# Fitting a minibinder to a strand and a proline-rich loop of a VOC family protein

This site posed a mixed chemical problem. It offered a strand with backbone groups available for hydrogen bonding, a proline-rich loop with nonpolar rings to cover, and a scattering of glutamates and arginines. A binder had to meet all three without burying polar groups unpaired.

The target was a VOC family protein from an unclassified Kitasatospora, possibly a single domain of it: MAILKTYARLWVDSLDEALPLLRTLTGAEPDLRLGFEAVELAAVGDFLVIAGTAGERARYAHATATVVVSDLDELRATLLAAGAVITTPETPAPTGRFLYARHADGAEIEYVEWTAELVRRIVRPAP

The starting design was an 83-residue minibinder: GREEVIALAAFFIKLAGEKIADNYFEFFEGMSEEEQYEVMEEYLFNTLRALEESDDEEEKERIIANAASMAMFFLERQAERSQ

This is the structural model for those sequences.
């Protein structure tokens, strides 16, 4: 099991308004952009931008990071052995599958296993 | 293979009825046809598994609505290719 990428989460009202600064700061275009479950999402550099009204993004506001892992099942077992609690069970998404867990210290993180296609495109892009 | 993925996509669209989510999938548009079929197969299979394991009707409705939105987007792209 490996951590492939870690994203700091940003909650904003408008994706198009937030992206220009992030492009400048990171020197990158979004790797990933989609609308899903009433929010818009974009991965830019090491940021995951979650855009919507406060009400629309409320279900995402409790977690501070999104961590992409190579093996979500092994990750879950490690978390449980360390005293973490699964706060959102494994859920399918177009990008793969995810869960939320709260660590024993109170930190809450979204853990994601991306599809092989997304790993190739974003983590291991072709030369 | 591909016929099964198309049939499963159509199944979720029918199952969702009017409750199809308002999503878009910019990242998916850039994938090759083969990659799109692979992503759809994995997503729809994961969706079937999640529905089988869930006892929460609100969660199940959300999962179906999201799967249907991507399935609809997928089928539209395949129809455009077969012209």

In the starting model, binder residues 23 to 27 ran along the target strand around Arg33 to Phe36. The binder's third helix faced the target's Pro92 to Pro94 loop and Glu117, while its fourth reached both that loop and the target's Phe36 and Glu37. All structures and binding outcomes here were predicted, not measured. Each mutant made one replacement in the best design so far and was compared with it.

## Lysine in place of Glu26

Glu26, in the binder's second helix, lay against the target's Arg33, and their backbones shared a hydrogen bond. The lysine mutant scored below the starting design and was set aside. Lys26 only grazed Arg33, the backbone bond was gone, and the binder's Asn23 and Tyr24 lost packing along the strand. A positive charge facing an arginine probably loosened the whole segment.

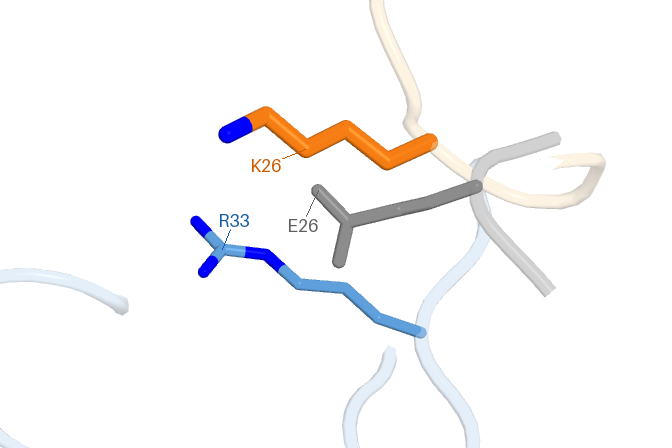
Lysine (orange) in place of the binder's Glu26 (gray), with the target's Arg33 in blue. In every panel, a dashed line is a polar contact in that particular model; the text follows the consensus of the predictions, so the two can differ.

## Tyrosine in place of Phe25

Phe25, in the binder's loop, rested on the target's Pro94. Tyrosine made a better predicted binder, and this mutant became the best design so far. The ring stayed on Pro94, while the binder's Arg49 lost its salt bridge to target Glu90 and its Arg62 stopped packing against target Glu37. The hydroxyl may suit a partly exposed position, but the contacts did not explain the gain.

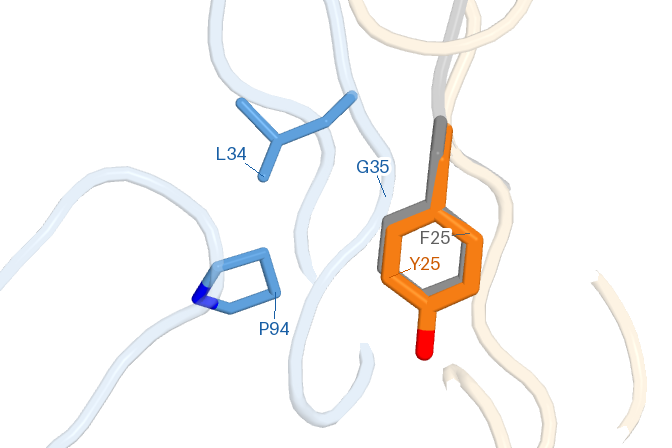
Tyrosine in place of Phe25, with the target's Leu34, Gly35 and Pro94.

## Glutamine in place of Asn66

From the fourth helix, Asn66 touched the target's Phe36 and Glu37 and hydrogen-bonded to the latter. Glutamine was expected to reduce affinity, so asparagine stayed. Gln66 still met Phe36 and bonded to the Glu37 backbone, but the binder's Asn23 came off Phe36 and its Tyr24 lost hold of target Glu40. The extra methylene seems to have been accommodated at the loop's expense.

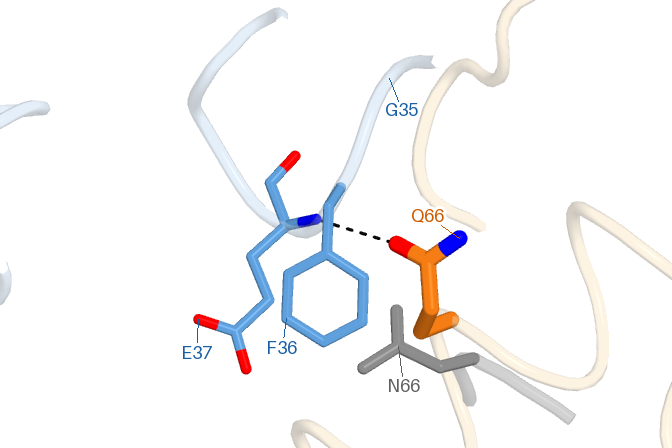
Glutamine in place of Asn66, with the target's Gly35, Phe36 and Glu37.

## Arginine in place of Tyr43

Tyr43, on the third helix, covered the target's Pro92, Ala93 and Pro94. With arginine there, the mutant scored far below the best design so far and was dropped. The binder could not be placed reliably, so no new contacts could be read. Aromatic faces stack well on proline rings, and a flexible, charged chain was probably a poor substitute.

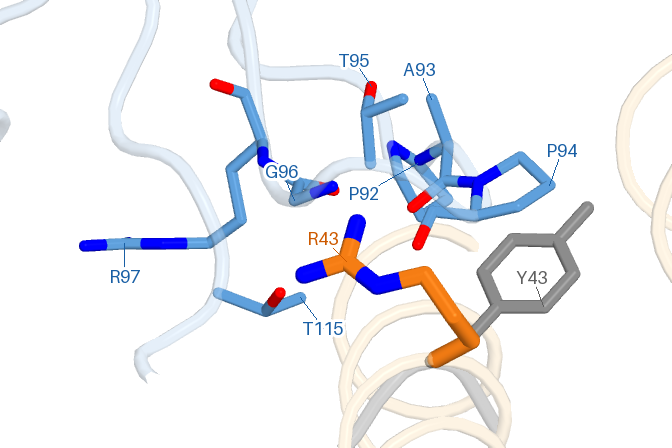
Arginine in place of Tyr43, laid onto the earlier design's pose, with the target's Pro92 to Arg97 and Thr115.

## Histidine in place of Asn23

The binder's loop residue Asn23 sat against the target's Gly35 and Phe36 and hydrogen-bonded to the Glu37 backbone. Histidine gave a poorer predicted binder and was not kept. It preserved those contacts, and binder Glu26 even gained a salt bridge to target Arg33. However, the binder's Tyr24 lost its contact with target Leu34 and its bond to Glu40, and Tyr25 left the target's Pro94. The larger ring may have displaced its neighbours.

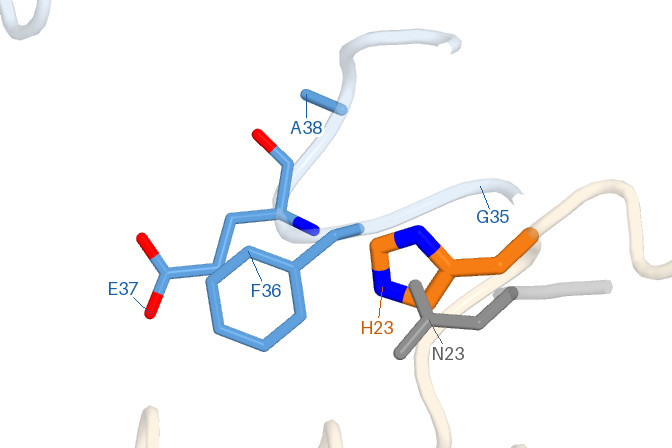
Histidine in place of Asn23, with the target's Gly35 to Ala38.

## Arginine in place of Glu26

The binder's Glu26 still held the target's Arg33 through packing and a backbone hydrogen bond. Arginine was expected to reduce affinity sharply, and glutamate was retained. Arg26 touched Arg33, bringing two positive charges together without the backbone bond, and the binder's Asn23 and Asn66 both came away from target Phe36. Together with the lysine result, this suggested charge repulsion.

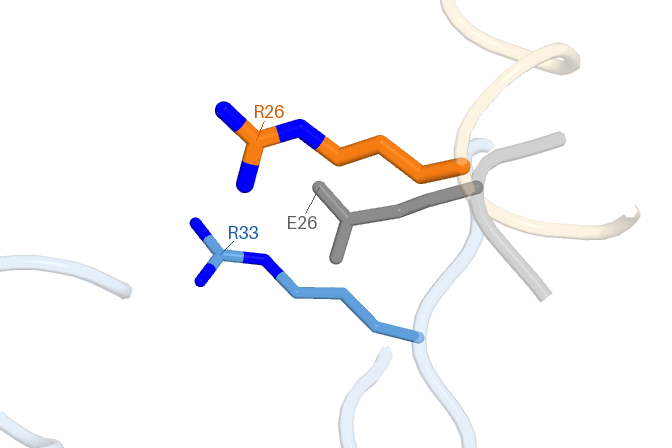
Arginine in place of Glu26, with the target's Arg33.

## Arginine in place of Glu59

Glu59, on the binder's fourth helix, only brushed the target's Pro89 and Thr91. The arginine mutant scored above the best design so far, and Arg59 was carried forward alongside Tyr25. The new side chain lay against Pro89 and hydrogen-bonded to Thr91 and the backbone of target Glu90. Elsewhere, binder Glu35 gained a salt bridge to target Arg120. Arginine's reach and hydrogen-bond donors probably engaged a stretch that glutamate could not.

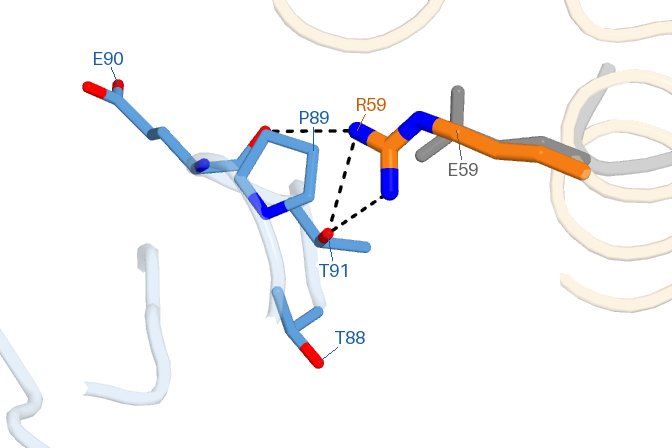
Arginine in place of Glu59, with the target's Thr88 to Thr91.

## Leucine in place of Met31

Met31, in the loop between the binder's second and third helices, now made only glancing contact with the target's Glu117, Leu118 and Arg121. Leucine produced a much poorer predicted binder and was discarded. The binder shifted on the target, leaving Leu31 just touching target Ala93 and Gly96 and costing binder Asn23 and Tyr24 some contacts. A branched side chain may not fit where flexible methionine did, though such light contacts hardly explained so large an effect.

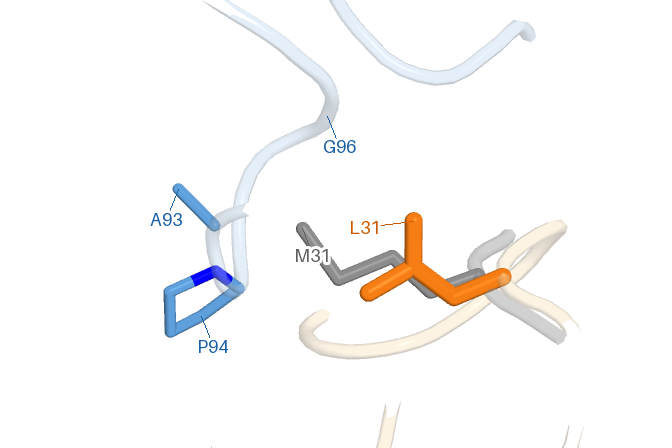
Leucine in place of Met31, with the old binder laid onto the new pose beside the target's Ala93, Pro94 and Gly96.

## Glutamine in place of Asn23

This replacement lengthened the binder amide that met the target's Gly35, Phe36 and Glu37 backbone. The mutant scored below the best design so far, which stood unchanged. Gln23 kept Gly35 and the hydrogen bond but lost Phe36, and the binder's Tyr24 and Tyr25 gave up the same contacts as with histidine. Added size again seemed to disturb the loop.

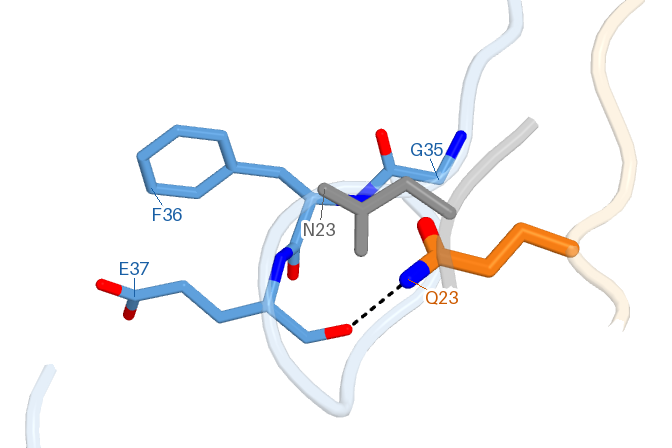
Glutamine in place of Asn23, with the target's Gly35, Phe36 and Glu37.

## Arginine in place of Glu38

On the third helix, Glu38 sat near another negative charge, the target's Glu117. Arginine left predicted affinity about the same and was not adopted. Arg38 formed a salt bridge with Glu117 but also approached the target's Arg120, so one repulsion was probably traded for another.

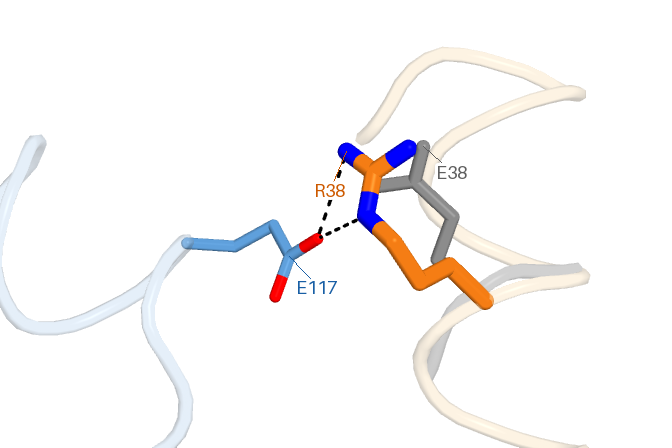
Arginine in place of Glu38, with the target's Glu117.

## Isoleucine in place of Arg59

The binder's Arg59 leaned on the target's Pro89 and bonded to Thr91 and the Glu90 backbone. Isoleucine scored far below it, so arginine remained. Ile59 kept the proline contact but neither hydrogen bond, and the binder's loop rearranged, with Asn23 and Tyr24 losing strand packing as Tyr25 gained some. Nonpolar contact alone was apparently not enough here.

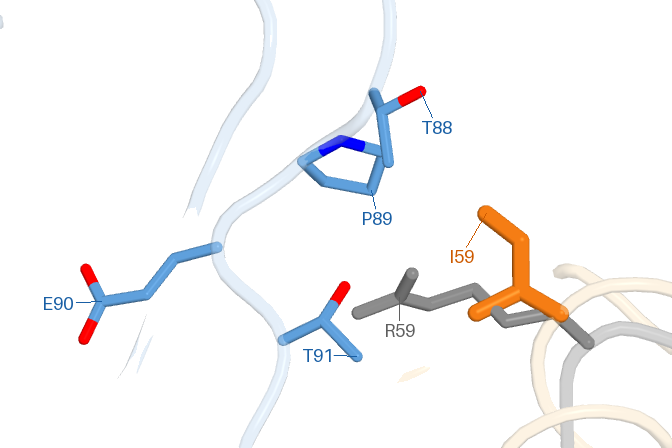
Isoleucine in place of the binder's Arg59, with the target's Thr88 to Thr91.

## Tyrosine in place of Thr47

Thr47, on the third helix, scarcely reached the target's Pro92. Tyrosine was expected to reduce affinity greatly and went no further. The prediction gave no trustworthy arrangement of the complex. One possibility is that the large ring had no room between the binder's helix and the target's loop.

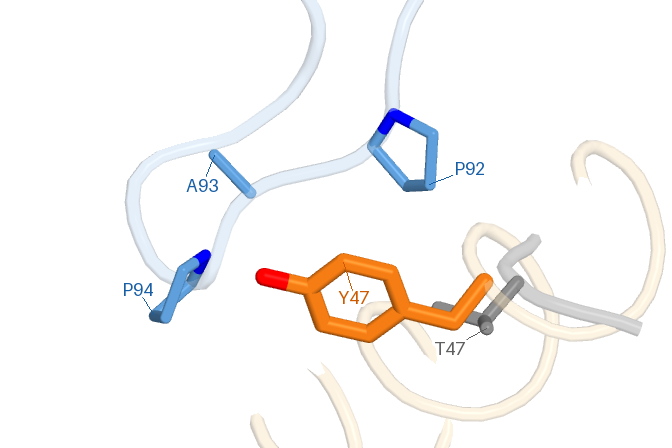
Tyrosine in place of Thr47, laid onto the earlier design's pose, with the target's Pro92, Ala93 and Pro94.

## Tryptophan in place of Tyr25

The binder's Tyr25 lay on the target's Pro94. The tryptophan mutant was a poorer predicted binder, and tyrosine stayed. Trp25 reached target Leu34 as well as Pro94, but binder Asn23 lost its bond to the target's Glu37 backbone, and binder Glu35 left target Glu117. The bulkier ring probably won its extra contact by unsettling others.

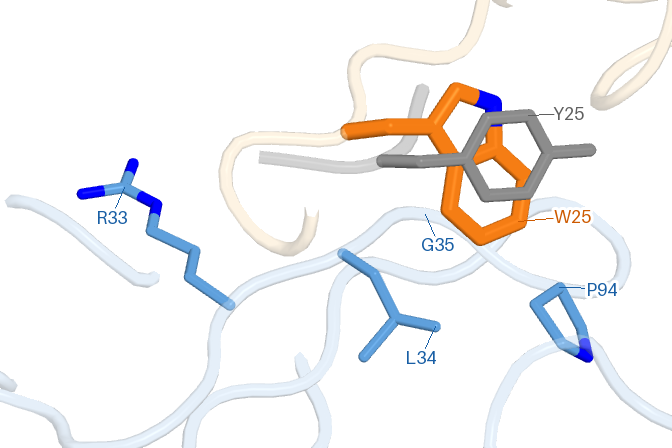
Tryptophan in place of Tyr25, with the target's Arg33, Leu34, Gly35 and Pro94.

## Lysine in place of Asn23

Here a long, charged chain replaced the binder amide that touched the target's Gly35 and Phe36 and bonded to the Glu37 backbone. It scored below asparagine and was set aside. Lys23 bonded to the backbone of target Ala38 and took over the backbone pairing with Gly35 from binder Tyr24, while binder Tyr25 took over the bond to target Glu40. The loop appeared to have slipped by one residue into a less favourable register.

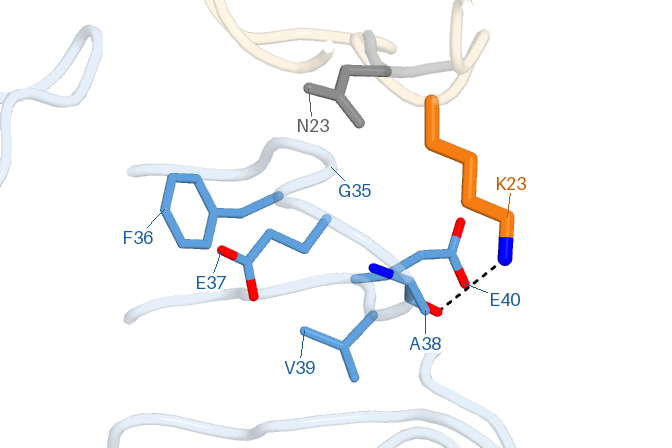
Lysine in place of Asn23, with the target's Gly35 to Glu40.

## Isoleucine in place of Asn46

Asn46, on the third helix, had only marginal contact with the target's Pro92 and Arg97. Isoleucine made a far poorer predicted binder and was not retained. Ile46 settled against Pro92 with no other evident change, so the contacts left the drop unexplained.

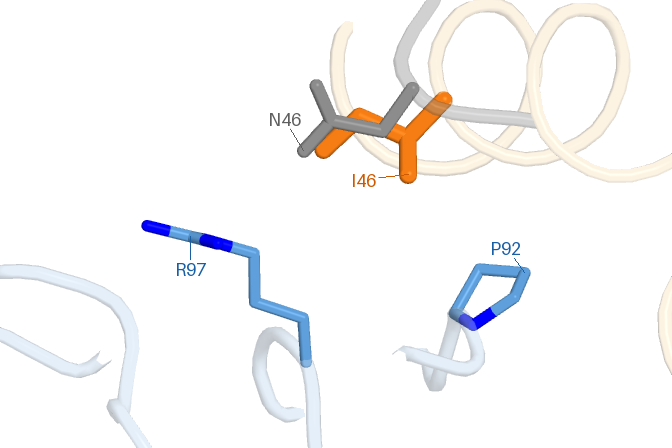
Isoleucine in place of Asn46, with the target's Pro92 and Arg97.

## Serine in place of Tyr24

From the binder's loop, Tyr24 spanned the target's Arg33, Leu34, Gly35 and Glu40, hydrogen-bonding to Glu40 and pairing backbones with Gly35. Serine was expected to reduce affinity, so tyrosine was kept. Ser24 retained only the backbone pairing. The binder's Asn23 and Glu26 also lost their hydrogen bonds to the target backbone, and its Tyr25 left target Pro94. The ring probably braced the whole segment.

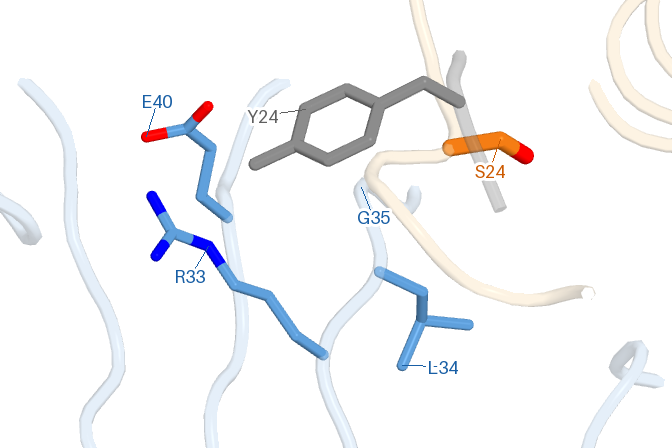
Serine in place of Tyr24, with the target's Arg33, Leu34, Gly35 and Glu40.

## The final design and what the target wants

The best design overall carried tyrosine in place of Phe25 and arginine in place of Glu59. It scored far above the starting design, and its interface was predicted with confidence.

Its sequence was: GREEVIALAAFFIKLAGEKIADNYYEFFEGMSEEEQYEVMEEYLFNTLRALEESDDEERKERIIANAASMAMFFLERQAERSQ

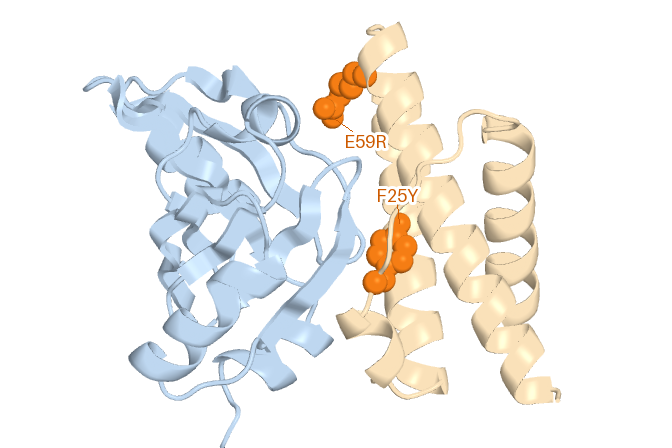
The final complex, with the target pale blue, the binder pale orange and the changed side chains, Tyr25 and Arg59, as orange spheres.

Along the target's strand, the predictions favoured a binder segment held in register by backbone hydrogen bonds. That meant a compact asparagine at binder position 23, a tyrosine at 24 reaching target Glu40, and glutamate rather than a positive residue at 26. The short amide of binder Asn66 was preferred beside target Phe36 and Glu37. The binder's Phe27, which bridged strand and proline loop, and its Arg62, paired with target Glu37, were never varied.

Over the proline-rich loop, the predictions favoured tyrosines at binder positions 25 and 43, and a long hydrogen-bond donor, arginine, at 59. They went against the larger side chains tried at 23, 25, 47 and 66, and against branched nonpolar ones at 31, 46 and 59, while reversing the charge at 38 brought no clear benefit. An added contact alone did not ensure better predicted binding, and many of the poorer mutants disturbed the hold of binder residues 23 to 26 on the strand.